Side-chain replacements in a minibinder against a Panacea domain-containing protein

The target, a Panacea domain-containing protein from Bacilli, or possibly one domain of it: MADVKDVANYLIYSYELKTGTKFENNELKLQKLIYFAQRESLALTGEVLFNDRIEGWKFGPVIPKLRYYIDGMYEPSDTDKLNDTEKYVINNVPE

The starting minibinder, 82 residues long: MKKLSPKLIAALKKLAKEVGRPLSALFFSDDPRAQIRFLKTMTLADFDIFFGGDGPDVNRLSKKELKKYYKIFKKIVKKYLN

Predicted complex (target, then binder):
Amino acid sequence: MADVKDVANYLIYSYELKTGTKFENNELKLQKLIYFAQRESLALTGEVLFNDRIEGWKFGPVIPKLRYYIDGMYEPSDTDKLNDTEKYVINNVPE
Amino acid sequence: MKKLSPKLIAALKKLAKEVGRPLSALFFSDDPRAQIRFLKTMTLADFDIFFGGDGPDVNRLSKKELKKYYKIFKKIVKKYLN
């Protein structure tokens, strides 16, 4: 089970690797990617990736504590905190 | 590769208006395949997060309303996405 901040950091890393573009400060995209990462973990492994609650806000899913983390969320030193299964799950999330 | 048809978009736009939510809430990916697959595999639980609402900026749908709009959503998807 992962810290959701580490999941967010790796999602951004994976996106930039796959697309060759910078993620920037796209809060709505990040929150939707996090939702699909959890959905993918349940589908592939039968287990949640993280325990944080996802709420259904006007423009889509939101984990409220990540709203205050959006700027500076990607930290290069944090991309190696996930295990191989967690990385595999995240790498399967569509861009 | 399949693309989202204008008729599908128009039907979803009408539903979003009836629900009181922006259509953009249903769109997460620039890849049409991923977007189509999401629409085709959306469960009631997914629909609740994306359209039912439990955040501070929405009016929550009742359980009856949620199930009603989900049935309409599924009919739209079946009609236009096979």

The site combines a helical face, bearing target Lys32, Tyr35, Phe36 and Arg39, with a loop from Arg53 to Pro61 and a tail ending in Pro94 and Glu95. The binder meets it with its second and third helices and the flanking loops. All structures and outcomes here are computed, not measured. Each candidate is made from the running best, initially the starting design, and replacements always refer to the binder.

1. Arg21 to Met with Asp46 to Asn is predicted to bind far worse, and no reliable pose emerges. Originally, Arg21 hydrogen-bonds from a loop to the target's Trp57 backbone, while Asp46 in the third helix bonds to target Tyr35 and forms a salt bridge with Arg39. Losing either charged side chain could be responsible.

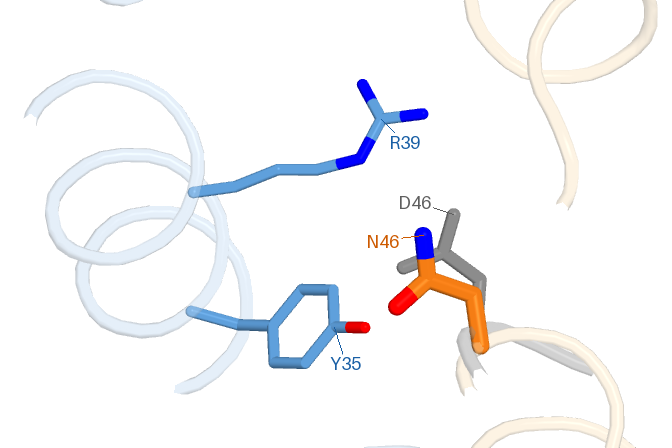
Asp46 to Asn, overlaid on the earlier pose, with the old side chain gray, the new one orange, and target Tyr35 and Arg39 blue. Each close-up shows one of several predicted models, with close polar atoms joined by dashes; a bond that most other predictions lack is treated as absent in the text.

2. Changing Arg21 to Asp and Ile49 to Thr is expected to compromise binding severely. Ile49, in the third helix, normally rests against target Tyr35, Gly56 and Pro61. Threonine offers less nonpolar surface, but without a dependable pose, the charge reversal at 21 is equally suspect.

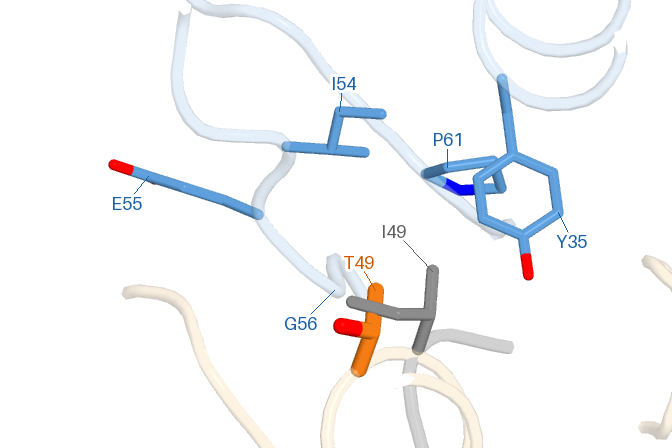
Ile49 to Thr beside target Tyr35, Gly56 and Pro61.

3. What Ala25 to Leu does is reduce predicted binding. Either loop residue touches target Phe59, but binder Pro22 loses target Lys58, and binder Ile49 loses target Gly56. The extra bulk may shift how the binder sits.

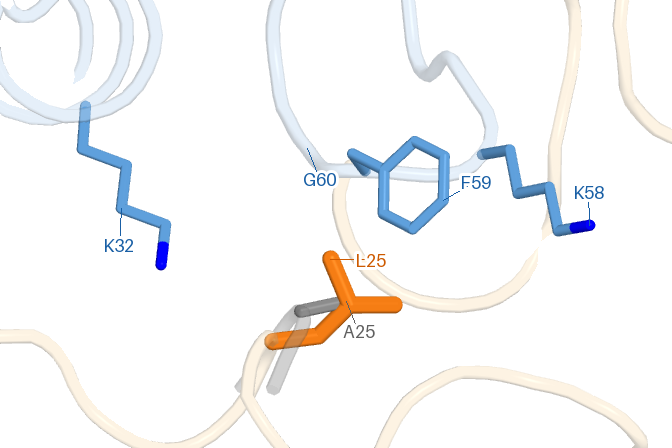
Ala25 to Leu near target Lys32, Lys58, Phe59 and Gly60.

4. Where Ser24 goes to Val and Ile72 to Lys, modelled affinity is roughly preserved, and neither is kept. Valine retains the loop's backbone hydrogen bond to target Lys32 and adds contact with Phe59, while binder Ile49 leaves target Gly56. Position 72, in the fourth helix, has no lasting target contact either way.

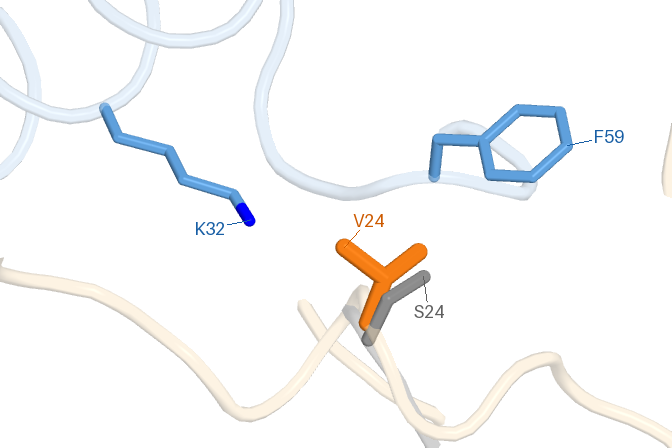
Ser24 to Val with target Lys32 and Phe59.

5. With Arg21 to Lys and Gly53 to Ile, predicted binding weakens. Lysine still lies against target Lys58 but lacks arginine's bond to the Trp57 backbone. Loop position 53 only grazes target Gly56, before and after, yet binder Asp54 and Gly55 lose hydrogen bonding to that residue. Replacing a flexible glycine may strain the loop.

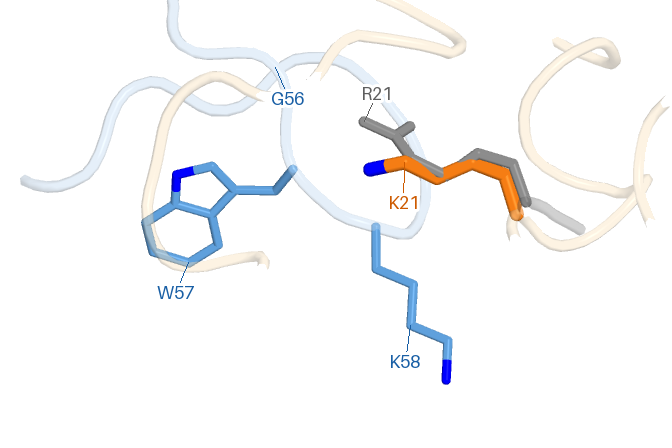
Arg21 to Lys beside target Gly56, Trp57 and Lys58.

6. Given Ala25 to Leu, Phe27 to Ser, Ala45 to Leu and Asp54 to Leu, the binder's computed hold loosens sharply. No convincing pose remains. Leucine cannot reproduce the salt bridge from loop residue Asp54 to target Arg53, but Leu25 is already unfavorable alone, so the blame may be shared.

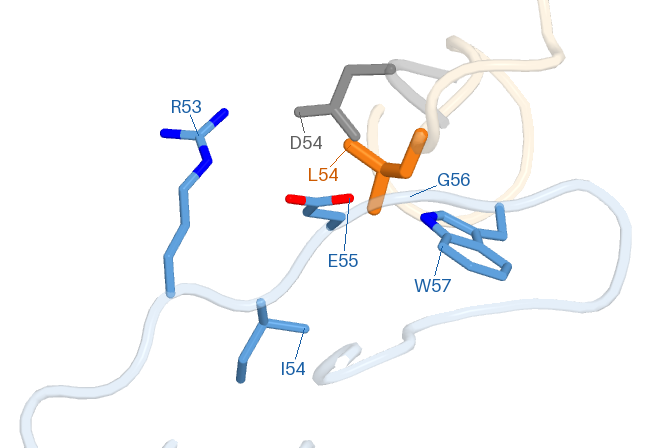
Asp54 to Leu, overlaid on the earlier pose, along target Arg53 through Trp57.

7. The Ser24 to Glu candidate is predicted to bind about the same, and the running best stands. The bond to target Lys32 survives, as it does with valine, presumably because it uses the binder's backbone. Nearby, binder Arg21 gains a bond to the target's Lys58 backbone, while the Asp54 side chain loses its bond to target Gly56.

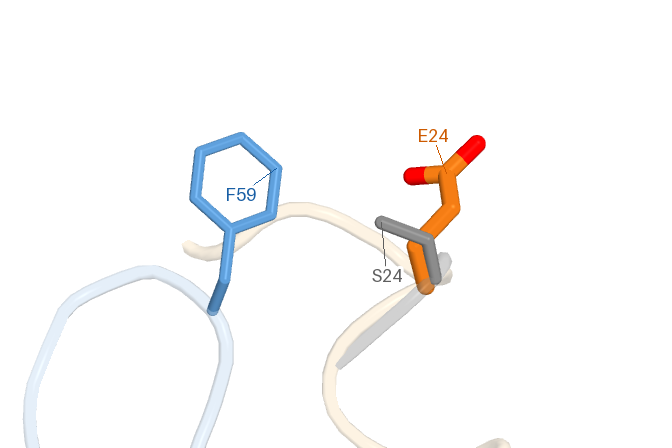
Ser24 to Glu next to target Phe59.

8. Changing Arg21 to Met, Phe28 to Leu, Arg37 to Lys and Asp57 to Ser is expected to impair binding greatly. In the running best, loop residue Phe28 nestles among target Lys32, Phe36 and Pro94, and binder Arg21 and Asp57 both meet target Lys58. Several supports change together, and no trustworthy pose shows which matters most.

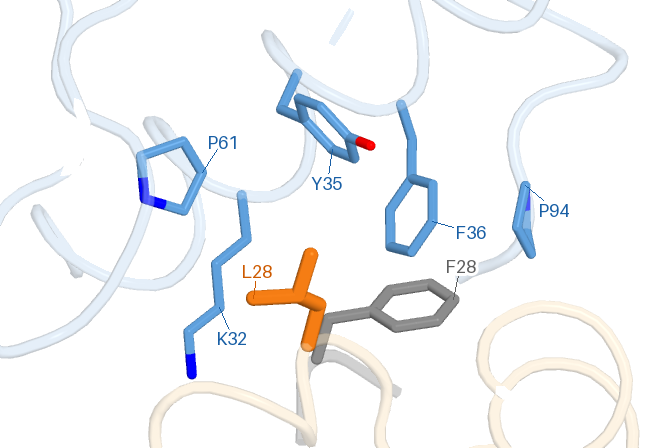
Phe28 to Leu among target Lys32, Phe36 and Pro94.

9. Together, Ser24 to Glu, Arg37 to Lys, Phe38 to Tyr and Asp54 to Asn boost predicted binding, giving a new running best. Tyr38, in the second helix, stays against target Phe36. Asn54 keeps the backbone pairing with target Gly56 but gives up the side-chain bond there and the bridge to target Arg53. Binder Asp30 gains a salt bridge with target Lys29, and binder Ile49 and Asp57 reach target Ile54 and Trp57 respectively, though binder Phe28 loses some packing. No single replacement can be credited.

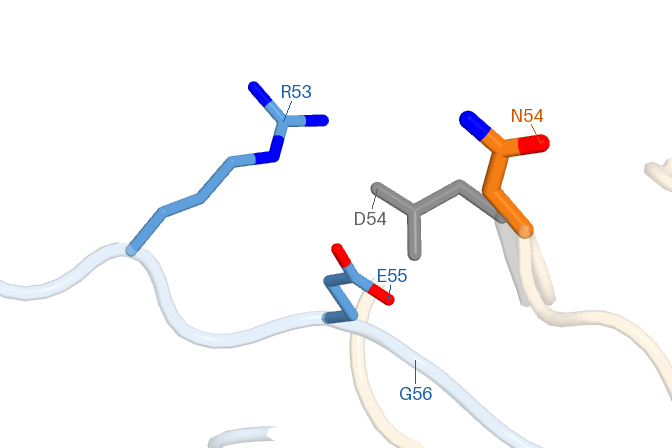
Asp54 to Asn with target Arg53, Glu55 and Gly56.

10. Where Asp48 goes to Asn, modelled affinity slips. Neither residue at this third-helix position steadily touches the target. Binder Val58 loses target Trp57 while binder Asn54 gains a bond to target Gly56, an exchange that does not clearly explain the decline.

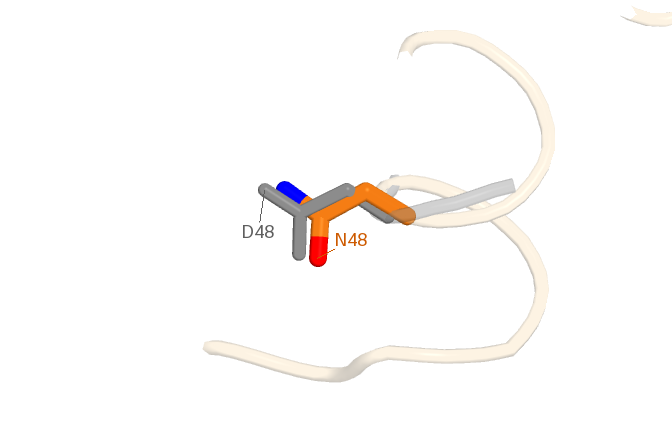
Asp48 to Asn, with no target residue near enough to draw.

11. With Asp57 to Phe, predicted binding weakens. The loop aspartate lies against target Trp57 and Lys58 and hydrogen-bonds to the latter's backbone. Phenylalanine cannot make that bond and finds no stable contact in return, suggesting that polar chemistry matters here even beside an aromatic ring.

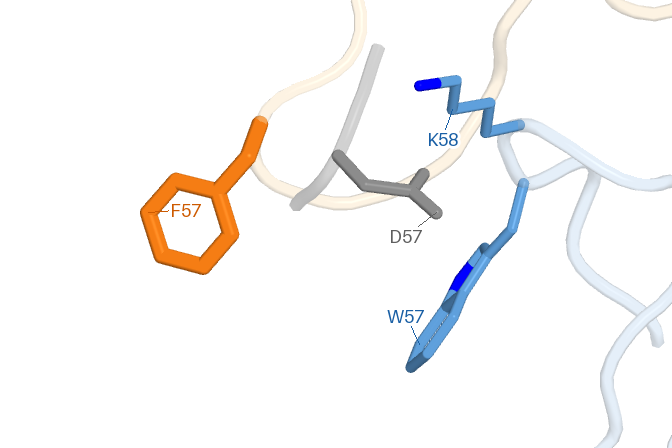
Asp57 to Phe beside target Trp57 and Lys58.

12. Given Ile9 to Lys and Asp31 to Asn, the computed hold tightens, and both are carried forward. Loop residue Asp31 sits near target Glu95, so a neutral amide plausibly relieves repulsion. Binder Phe50 also gains contact with target Lys32. Position 9, in the first helix, makes no steady contact, though an indirect contribution remains possible.

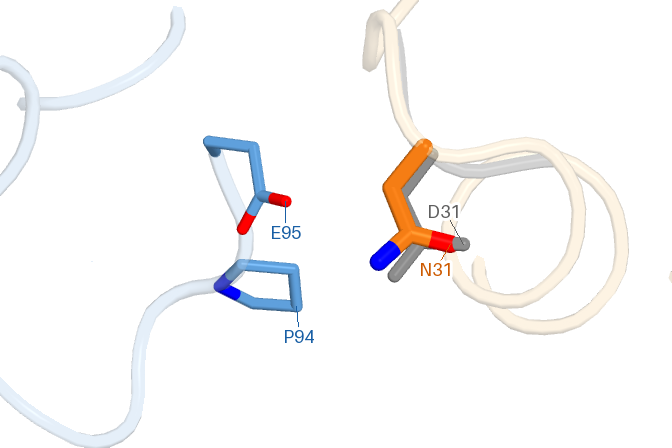
Asp31 to Asn near target Pro94 and Glu95.

13. Ala45 to Gly with Asp46 to Leu is predicted to bind far worse, leaving the pose uncertain. Leucine cannot supply aspartate's polar bonds to target Tyr35 and Arg39, a likely cause. Binder Ala45 only brushes target Tyr35, but glycine could also destabilize the third helix.

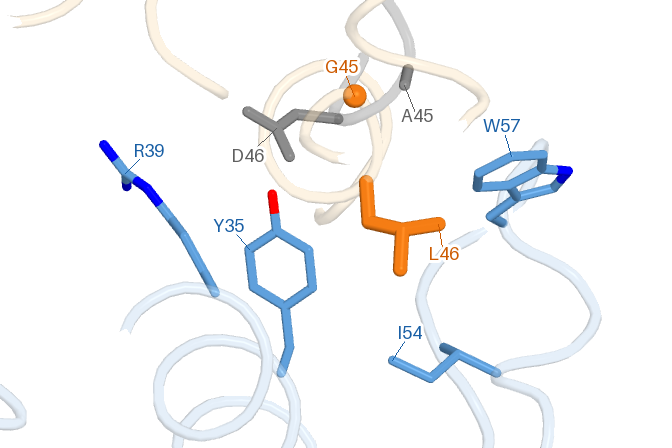
Asp46 to Leu and Ala45 to Gly with target Tyr35, Arg39, Ile54 and Trp57.

14. Changing Val58 to Gly is expected to leave binding much as it is, and valine stays. This loop position loses target Trp57 and Lys58, and binder Asn54 loses its backbone pairing. New contacts from binder Asn31 to target Pro94 and from binder Ile49 to target Gly56 may compensate.

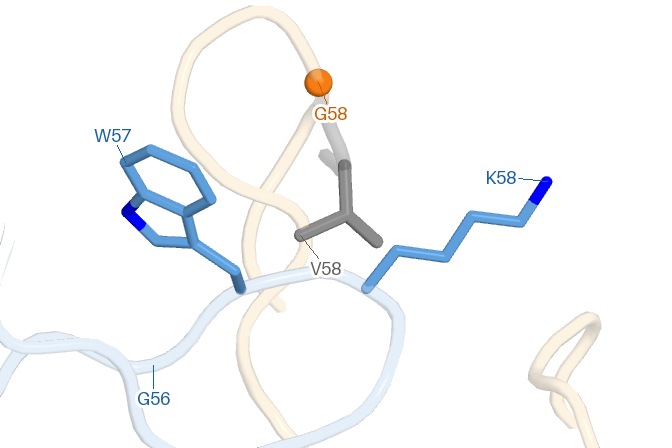
Val58 to Gly alongside target Gly56, Trp57 and Lys58.

15. What Phe27 to Glu does is improve predicted binding, making this the running best. The loop's backbone bond to target Lys32 persists, while binder Ser29 and Tyr38 gain hydrogen bonds to the target backbone at Glu95 and Pro94 respectively. An acid may suit the nearby lysine, although no salt bridge appears, and the benefit could be indirect.

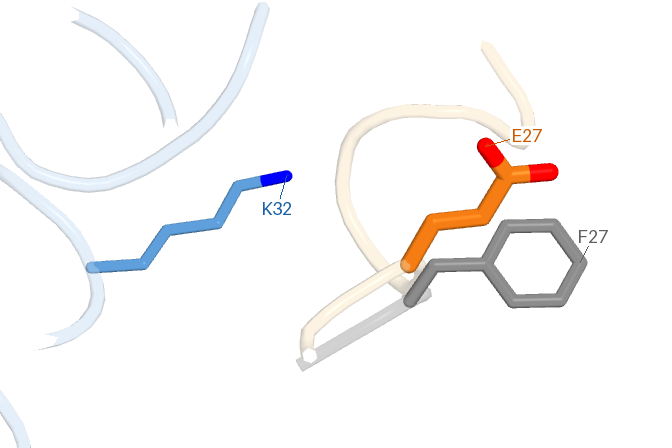
Phe27 to Glu next to target Lys32.

16. Where Arg21 goes to Asn, Asp46 to Glu, Asn54 to Gly and Gly55 to Ser, modelled affinity falls steeply. The binder cannot be placed reliably. Glutamate keeps the charge but may be too long to fit target Tyr35 and Arg39, and the replacements at 54 and 55 could upset backbone pairing with target Gly56. Binder Arg21 by now only skims target Lys58.

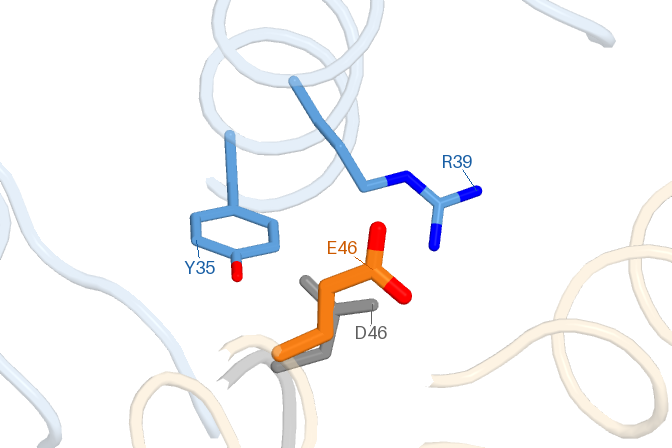
Asp46 to Glu, overlaid on the earlier pose, with target Tyr35 and Arg39.

17. With Ala34 to Lys and Pro56 to Ser, predicted binding weakens. In the second helix, Lys34 trades alanine's contact with target Pro94 for contact with Glu95 and bonds to the Asn92 and Val93 backbone. Binder Tyr38 also loses target Pro94, and Ser56 scarcely reaches target Trp57, proline's partner. The new hydrogen bonds apparently do not repay these losses.

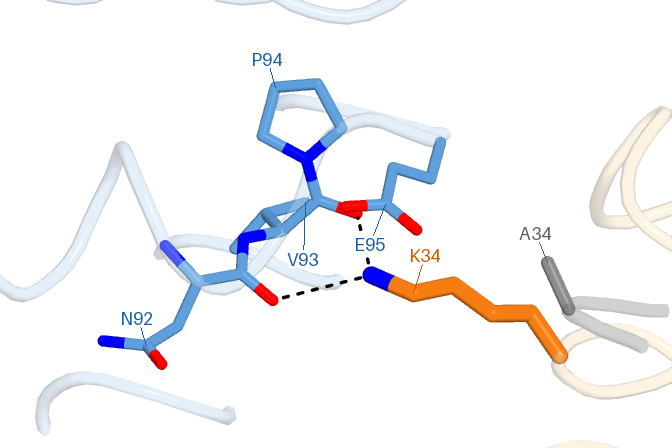
Ala34 to Lys beside target Asn92, Val93, Pro94 and Glu95.

The best design overall is candidate 15: MKKLSPKLKAALKKLAKEVGRPLEALEFSDNPRAQIKYLKTMTLADFDIFFGGNGPDVNRLSKKELKKYYKIFKKIVKKYLN

It carries Ile9 to Lys, Ser24 to Glu, Phe27 to Glu, Asp31 to Asn, Arg37 to Lys, Phe38 to Tyr and Asp54 to Asn. Its interface is confidently modelled, and its predicted binding is far better than the starting design's.

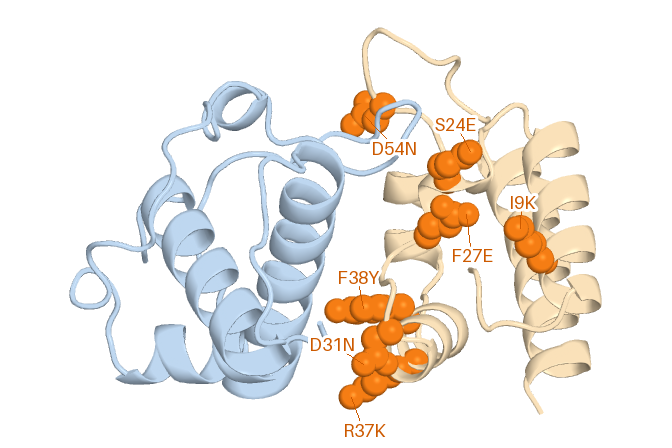
The whole final complex, with the target pale blue, the binder pale orange and side chains that differ from the start as orange spheres.

On the target's helical face, the predictions favor binder Asp46 and Thr41 bonding to target Arg39, with the aromatic or nonpolar Phe28, Tyr38, Ile49 and Phe50 covering target Tyr35, Phe36 and Pro61. Every candidate replacing Asp46 fares far worse, though none changes it alone.

Along the target loop, they favor backbone pairing from binder Asn54 and Gly55, packing from Pro22 and Pro56, a small residue at 25 and a hydrogen-bonding aspartate at 57. Near target Lys32 they prefer glutamate to phenylalanine at binder position 27. At the target's tail they lean toward a neutral residue at 31 and a small one at 34, each judged from paired replacements.

Binder positions 24 and 58 tolerate the changes tried. The predictions argue against hydrophobic bulk at 25 or 57, asparagine at 48, and combinations that disturb Asp46 or the backbone pairing with target Gly56 through binder Gly55.